# Editing a minibinder against an NTF2-related export protein

The target is the NTF2-related export protein of Macrostomum lignano.

Target sequence: MSSDNNKPLDQARCDAAAVRFCTMYYKRMSDTRQNLTPLYADQAVLAWNGHRHSGKQEIGQFYAQLPNCIAQPYSVSAQLLDGDIFPPNSLLATCHGQVKFLRCEDRRHKLFSQAFVLSRQSDGTFVILSDTFRTSEP

Starting binder sequence: MRFFERFSRFAFDLAEEIRYLAAKSGRPYRVTIHFHRAPDGDTYLFTLTITSPKSKETIRFRLR

Computed backbone of the complex, before any changes:
């Protein structure tokens, strides 16, 4: 039962999907960390501050060990990806925001930038193919 | 300069991950990164260009 996921991804749908995905993503990152793993494709790759984690299971293990945090995006932008190296209905979602890791004595937040290569599956949900994350000091 | 360094690191990381993703496709490709100052003088753009025999894709980041 799918109606809208049968239509080709256009820029308007791309923008909406990116906002919805990122809103859900950072809520999970902050509140229900274990629910991030299902968002990744089996062979997805995460680059976290320049360190690569390959595959859904390794990514899940990485996030399970990451300190609890509060991540709040302040901007989301989206771009259709239609190059021949990407699956149909792919998009790049780029997010910028603030993240505070709660285990550390350092009370200051960090800035983050994150880019997701997302692909729409047949059931209309998006899966992460590639995830690039980097923090910096404000 | 710290602003430029911060965003250039992110842009380079993303380019490397795009290269990794493209390598999995088995297709020949080239990824290049360009830095541009926007016409308003206060906005910086990083452009990633992915080129293959059949297509050219441009990814742009805007930062203020």

All structures and binding outcomes below were computed, and none was measured.

## 1. I59L

I59, on the binder's third strand, rested against target Q79, L81 and L92. With leucine there, computed binding went up, and the variant became the running best.

L59 kept Q79 and L81 but lost L92, and a backbone hydrogen bond between binder T58 and target Q79 also disappeared. Leucine's shape may fit more comfortably, but the contacts don't explain the gain.

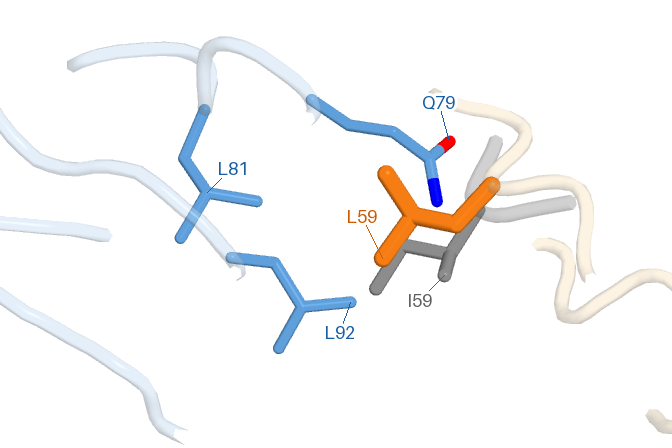
I59L beside target Q79, L81 and L92, with the old side chain gray, the new one orange and target residues blue. Here and below, any dashes link polar atoms that lie close in one sampled model; the description keeps to bonds found in a majority of the models.

## 2. F10Q

Binder F10 reached from the helix onto target T94, S113, Q114, A115, T132 and R134. Glutamine was predicted to be very harmful and was dropped.

Q10 hydrogen-bonded to T132 but left T94, Q114 and A115, while binder L14 came away from target A115 and T132. The ring probably covers this stretch of sheet in a way that polar bonds cannot replace.

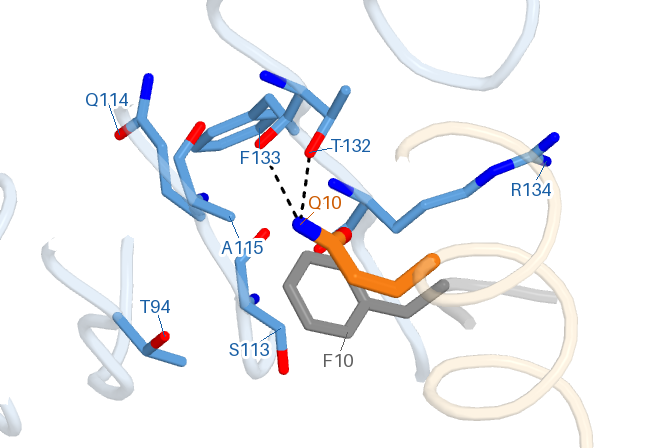
F10Q with target T94, S113, Q114, A115, T132, F133 and R134.

## 3. R2Y, R9Q and I50M

The binder's R2, near its N-terminus, grazed target E137. Its helix residue R9 lay against the like-charged target R134, and I50, on the second strand, sat on target I85 and F86. Together the edits left computed binding about level, and none was kept.

Y2 only skimmed the target, Q9 still met R134, and M50 merely brushed I85. Relief of charge repulsion may have offset poorer packing, though the effects can't be separated.

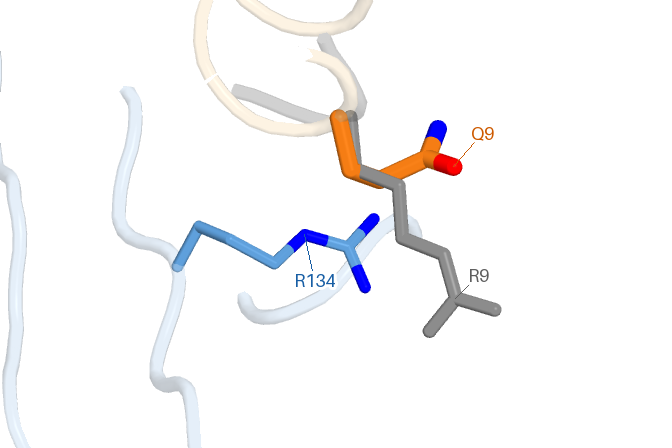
R9Q next to target R134.

## 4. D13E, E16Y and Y29V

On the binder's helix, D13 formed a salt bridge with target R134 and E16 lightly touched target R52. Binder Y29, in a loop, had no lasting contact. The modelled interaction got much weaker, so the running best stayed.

The binder adopted a different pose, with E13 and Y16 off the target and the V29 backbone hydrogen-bonded to target Q79. Losing the salt bridge could be a cause or a consequence of that move.

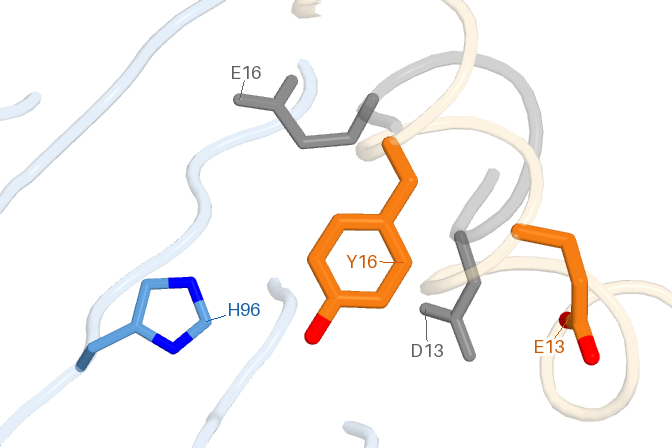
D13E and E16Y with target H96, the old binder laid onto the new pose.

## 5. R2K, L59E and L63M

Binder L59 packed against target Q79 and L81, while R2 and L63, near the binder's two ends, just reached target E137 and H96, respectively. This combination was computed to be unfavorable and was discarded.

K2 had no steady partner, M63 settled on H96, and E59 kept the leucine's neighbors. A carboxylate against the nonpolar L81 is a plausible cost, but it was not tested alone.

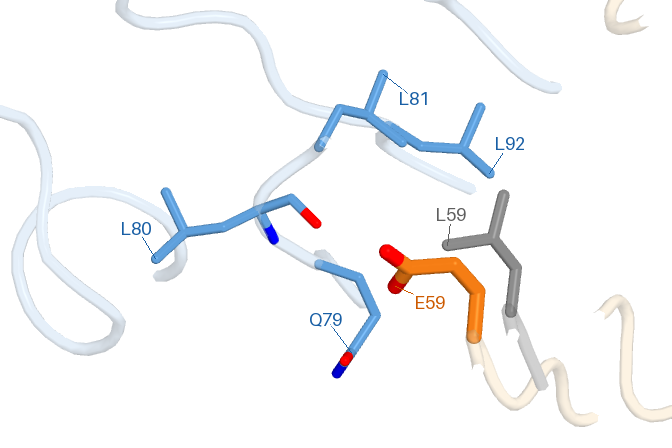
L59E among target Q79, L80, L81 and L92.

## 6. R6E, L14V and L63I

From the binder's helix, R6 leaned on target L111 and hydrogen-bonded to S136, and L14 covered target A115 and T132. Binder L63 grazed target H96. Computed binding went down, and the edits were not retained.

E6 still touched S136 but lost the hydrogen bond and L111. V14 kept its partners, and I63 had none. The shorter, acidic residue at 6 may be responsible, although valine also offers less bulk and favors helices less than leucine.

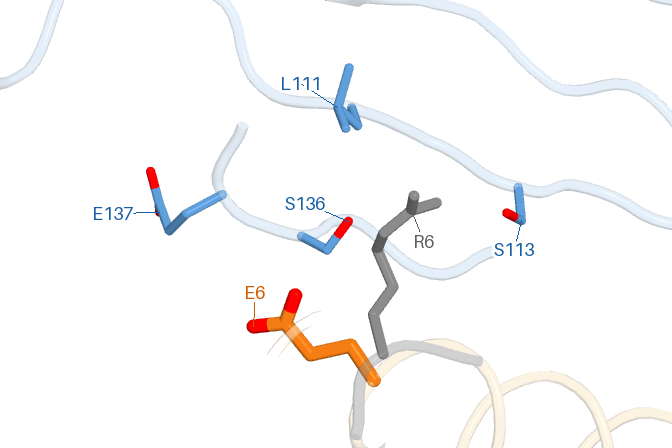
R6E near target L111, S113, S136 and E137.

## 7. E57Q

E57, on the binder's third strand, hydrogen-bonded to the backbone of target D82, close to that residue's negative charge. The edit was predicted to boost binding and joined the running best.

Q57 hydrogen-bonded to the backbone of both L80 and D82 and packed against L81 and D82. The amide likely helps by removing repulsion and by donating hydrogen bonds, which a carboxylate cannot do.

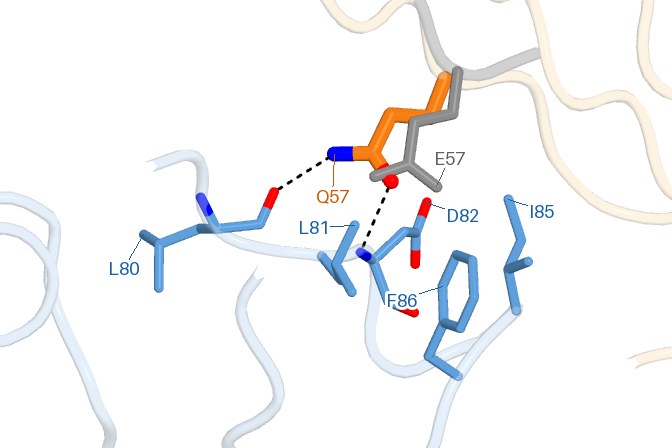
E57Q with target L80, L81, D82, I85 and F86.

## 8. S25R

S25, late in the binder's helix, had no steady contact with the target. Arginine was predicted to be harmless but no improvement, so serine stayed.

R25 hydrogen-bonded to the backbone of target I85 and lay on F86 and P87. Pinning down a flexible side chain may have cost as much as these contacts returned.

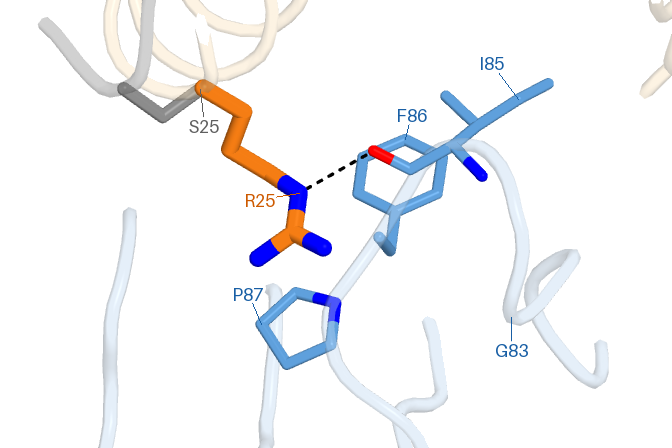
S25R by target G83, I85, F86 and P87.

## 9. Y20F, A22V and L63D

On the binder's helix, Y20 lay over target V45 and R52, while A22 made no lasting contact. Binder L63 now rested on target H96. The modelled interaction got stronger, and all three edits were carried forward.

F20 stayed on V45, and D63 only brushed H96. V22 reached target F86, as did binder I18, and binder S55 met target I85. Better burial of this hydrophobic target loop is a reasonable explanation, but no edit can be credited individually.

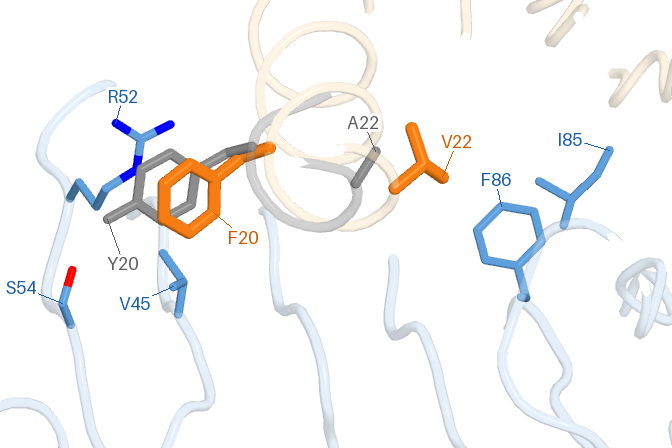
Y20F and A22V with target V45, R52, S54, I85 and F86.

## 10. S55K

S55, on the binder's third strand, touched target I85. Lysine made little difference to computed binding and was not adopted.

K55 formed salt bridges with target D82 and D84, while binder K24 and Y29 lost hydrogen bonds to the backbone of target Q43 and D84, respectively. Those losses, or competition from water, may have cancelled the benefit.

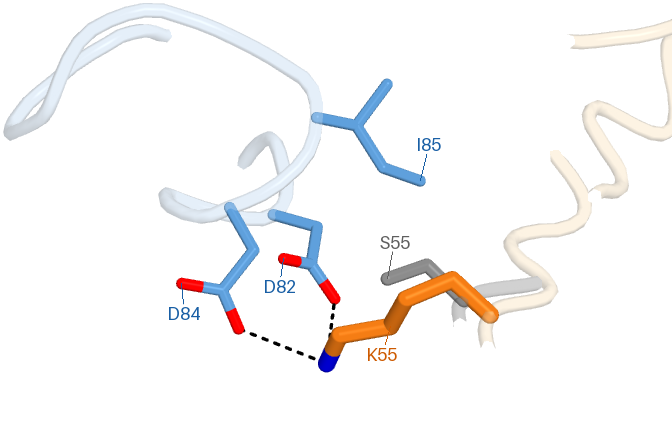
S55K alongside target D82, D84 and I85.

## 11. R60T

Binder R60, on the third strand, hydrogen-bonded to target Q79 through its backbone. Threonine was computed to be favorable and entered the running best.

T60 kept that bond. Elsewhere, binder F7 gained contact with target H96, and binder R6 stopped packing on target S136. The contacts give no clear reason, but threonine favors strands and may have steadied this one.

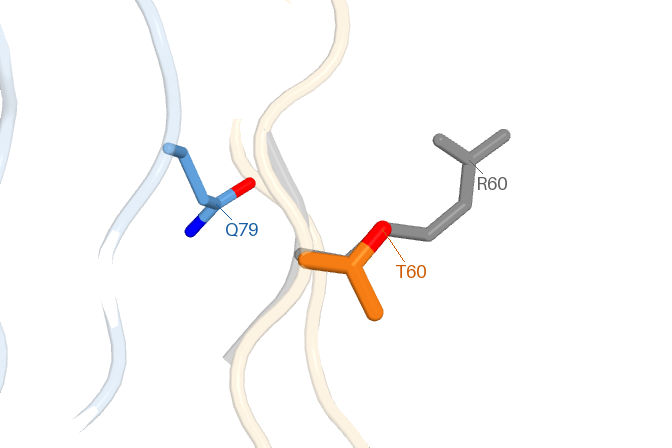
R60T next to target Q79.

## 12. K24Q

Binder K24, near the end of the helix, only grazed target Q43. The modelled interaction was essentially unchanged, and lysine remained.

Q24 had no steady partner, and binder R6 lost a hydrogen bond to target S113. Position 24 seems to contribute little.

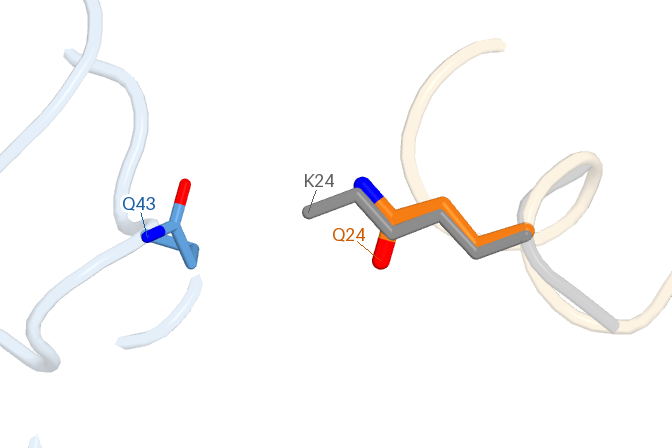
K24Q near target Q43.

## 13. S25R

This edit came up again on the updated running best, where binder S25 still had no lasting contact. Computed binding held roughly steady, and the edit was left out.

R25 again hydrogen-bonded to the backbone of target I85, this time without packing on F86 or P87. That bond appears to be worth little in either background.

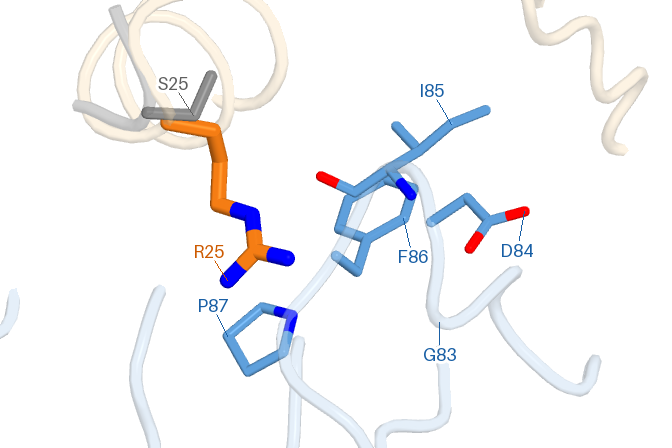
S25R with target G83, D84, I85, F86 and P87.

## 14. T49I

T49, on the binder's second strand, did not steadily touch the target. Isoleucine was predicted to be neutral and was not kept.

I49 found no partner either, so this position probably lies outside the interface.

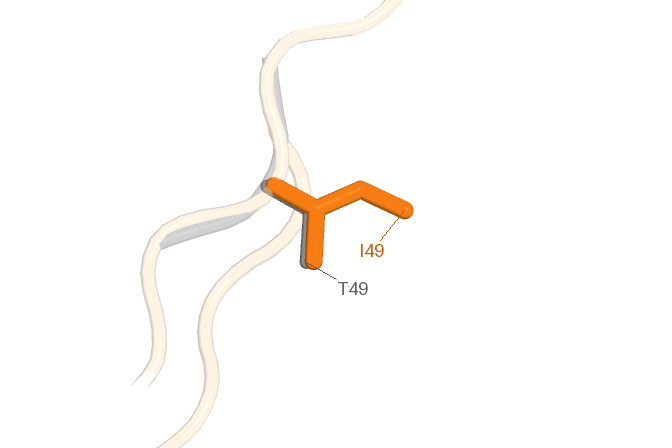
T49I, with no target residue close enough to be drawn.

## 15. F20L

In the running best, binder F20 lay on target V45 and R52. With leucine, computed binding scarcely moved, so phenylalanine stayed.

L20 kept R52 but lost V45, while binder V22 gained target I85. An aromatic ring seems optional at this helix position.

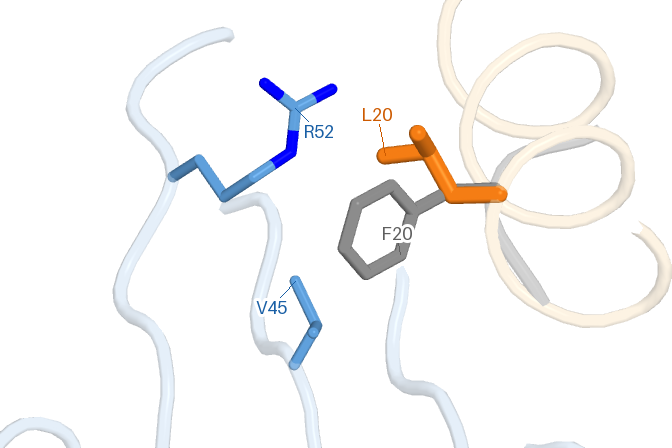
F20L beside target V45 and R52.

## 16. F10S

Binder F10 still spanned target T94, S113, Q114, A115, T132 and R134. Serine was predicted to diminish binding sharply and was rejected.

S10 barely reached S113 and R134. Binder F7 also lost target H96, and binder L14 lost target T132. As with glutamine, removing the ring seems to have uncovered the patch and loosened neighboring helix contacts.

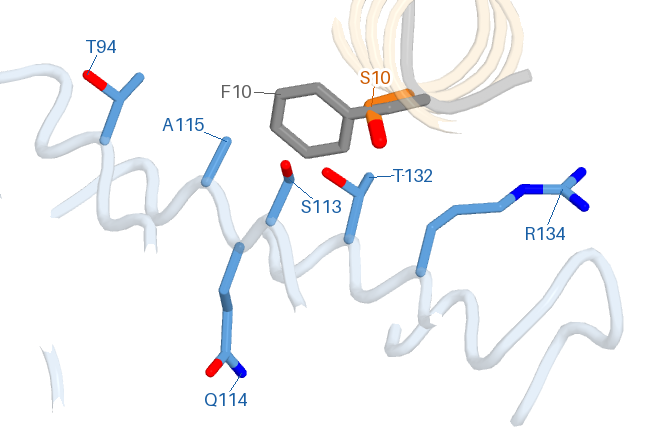
F10S with target T94, S113, Q114, A115, T132 and R134.

## 17. E17F

On the binder's helix, E17 touched target A47 and formed a salt bridge with R52. The edit was computed to be about neutral, leaving the running best in place.

F17 spread over target V45, L46, A47, R52, S130 and D131, but the salt bridge was gone, and binder R6 lost its hold on target L111, S113 and S136. The broader packing may simply have balanced those losses.

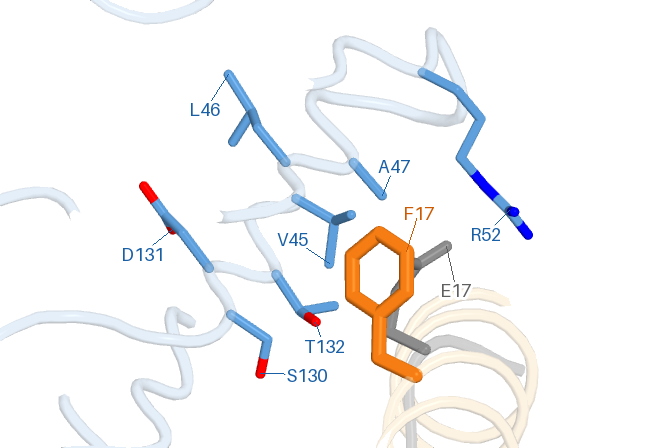
E17F among target V45, L46, A47, R52, S130, D131 and T132.

## What the predictions favor

The best design overall came from variant 11 and carried Y20F, A22V, E57Q, I59L, R60T and L63D. Its predicted binding was far stronger than the starting binder's, with a confidently modelled interface.

Final binder sequence: MRFFERFSRFAFDLAEEIRFLVAKSGRPYRVTIHFHRAPDGDTYLFTLTITSPKSKQTLTFRDR

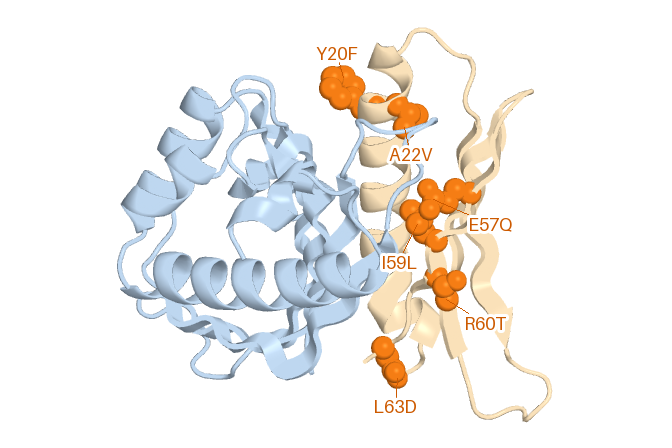
The final complex, with the target pale blue, the binder pale orange and side chains that differ from the start as orange spheres.

The predictions most clearly favored a large hydrophobic side chain at binder position 10, on the target sheet around T94, A115 and T132, with binder L14 beside it. Nearby, binder R6 hydrogen-bonded to target S113 and S136, and binder D13 paired with target R134. These look worth preserving, although R6, D13 and L14 were only changed in combinations.

The target's I85 and F86 were covered by nonpolar binder residues, including I18, L21, V22 and I50. Along target Q79 to D82, the predictions favored the binder's neutral amide at 57, leucine at 59 and threonine at 60. Binder position 17 tolerated either an acid or a ring, and position 20 either phenylalanine or leucine.

The things to avoid are a polar residue at binder position 10, an acid at 57 beside target D82 and, less certainly, acids at 6 and 59. Extra hydrogen bonds or salt bridges from binder positions 25 and 55 brought no predicted gain.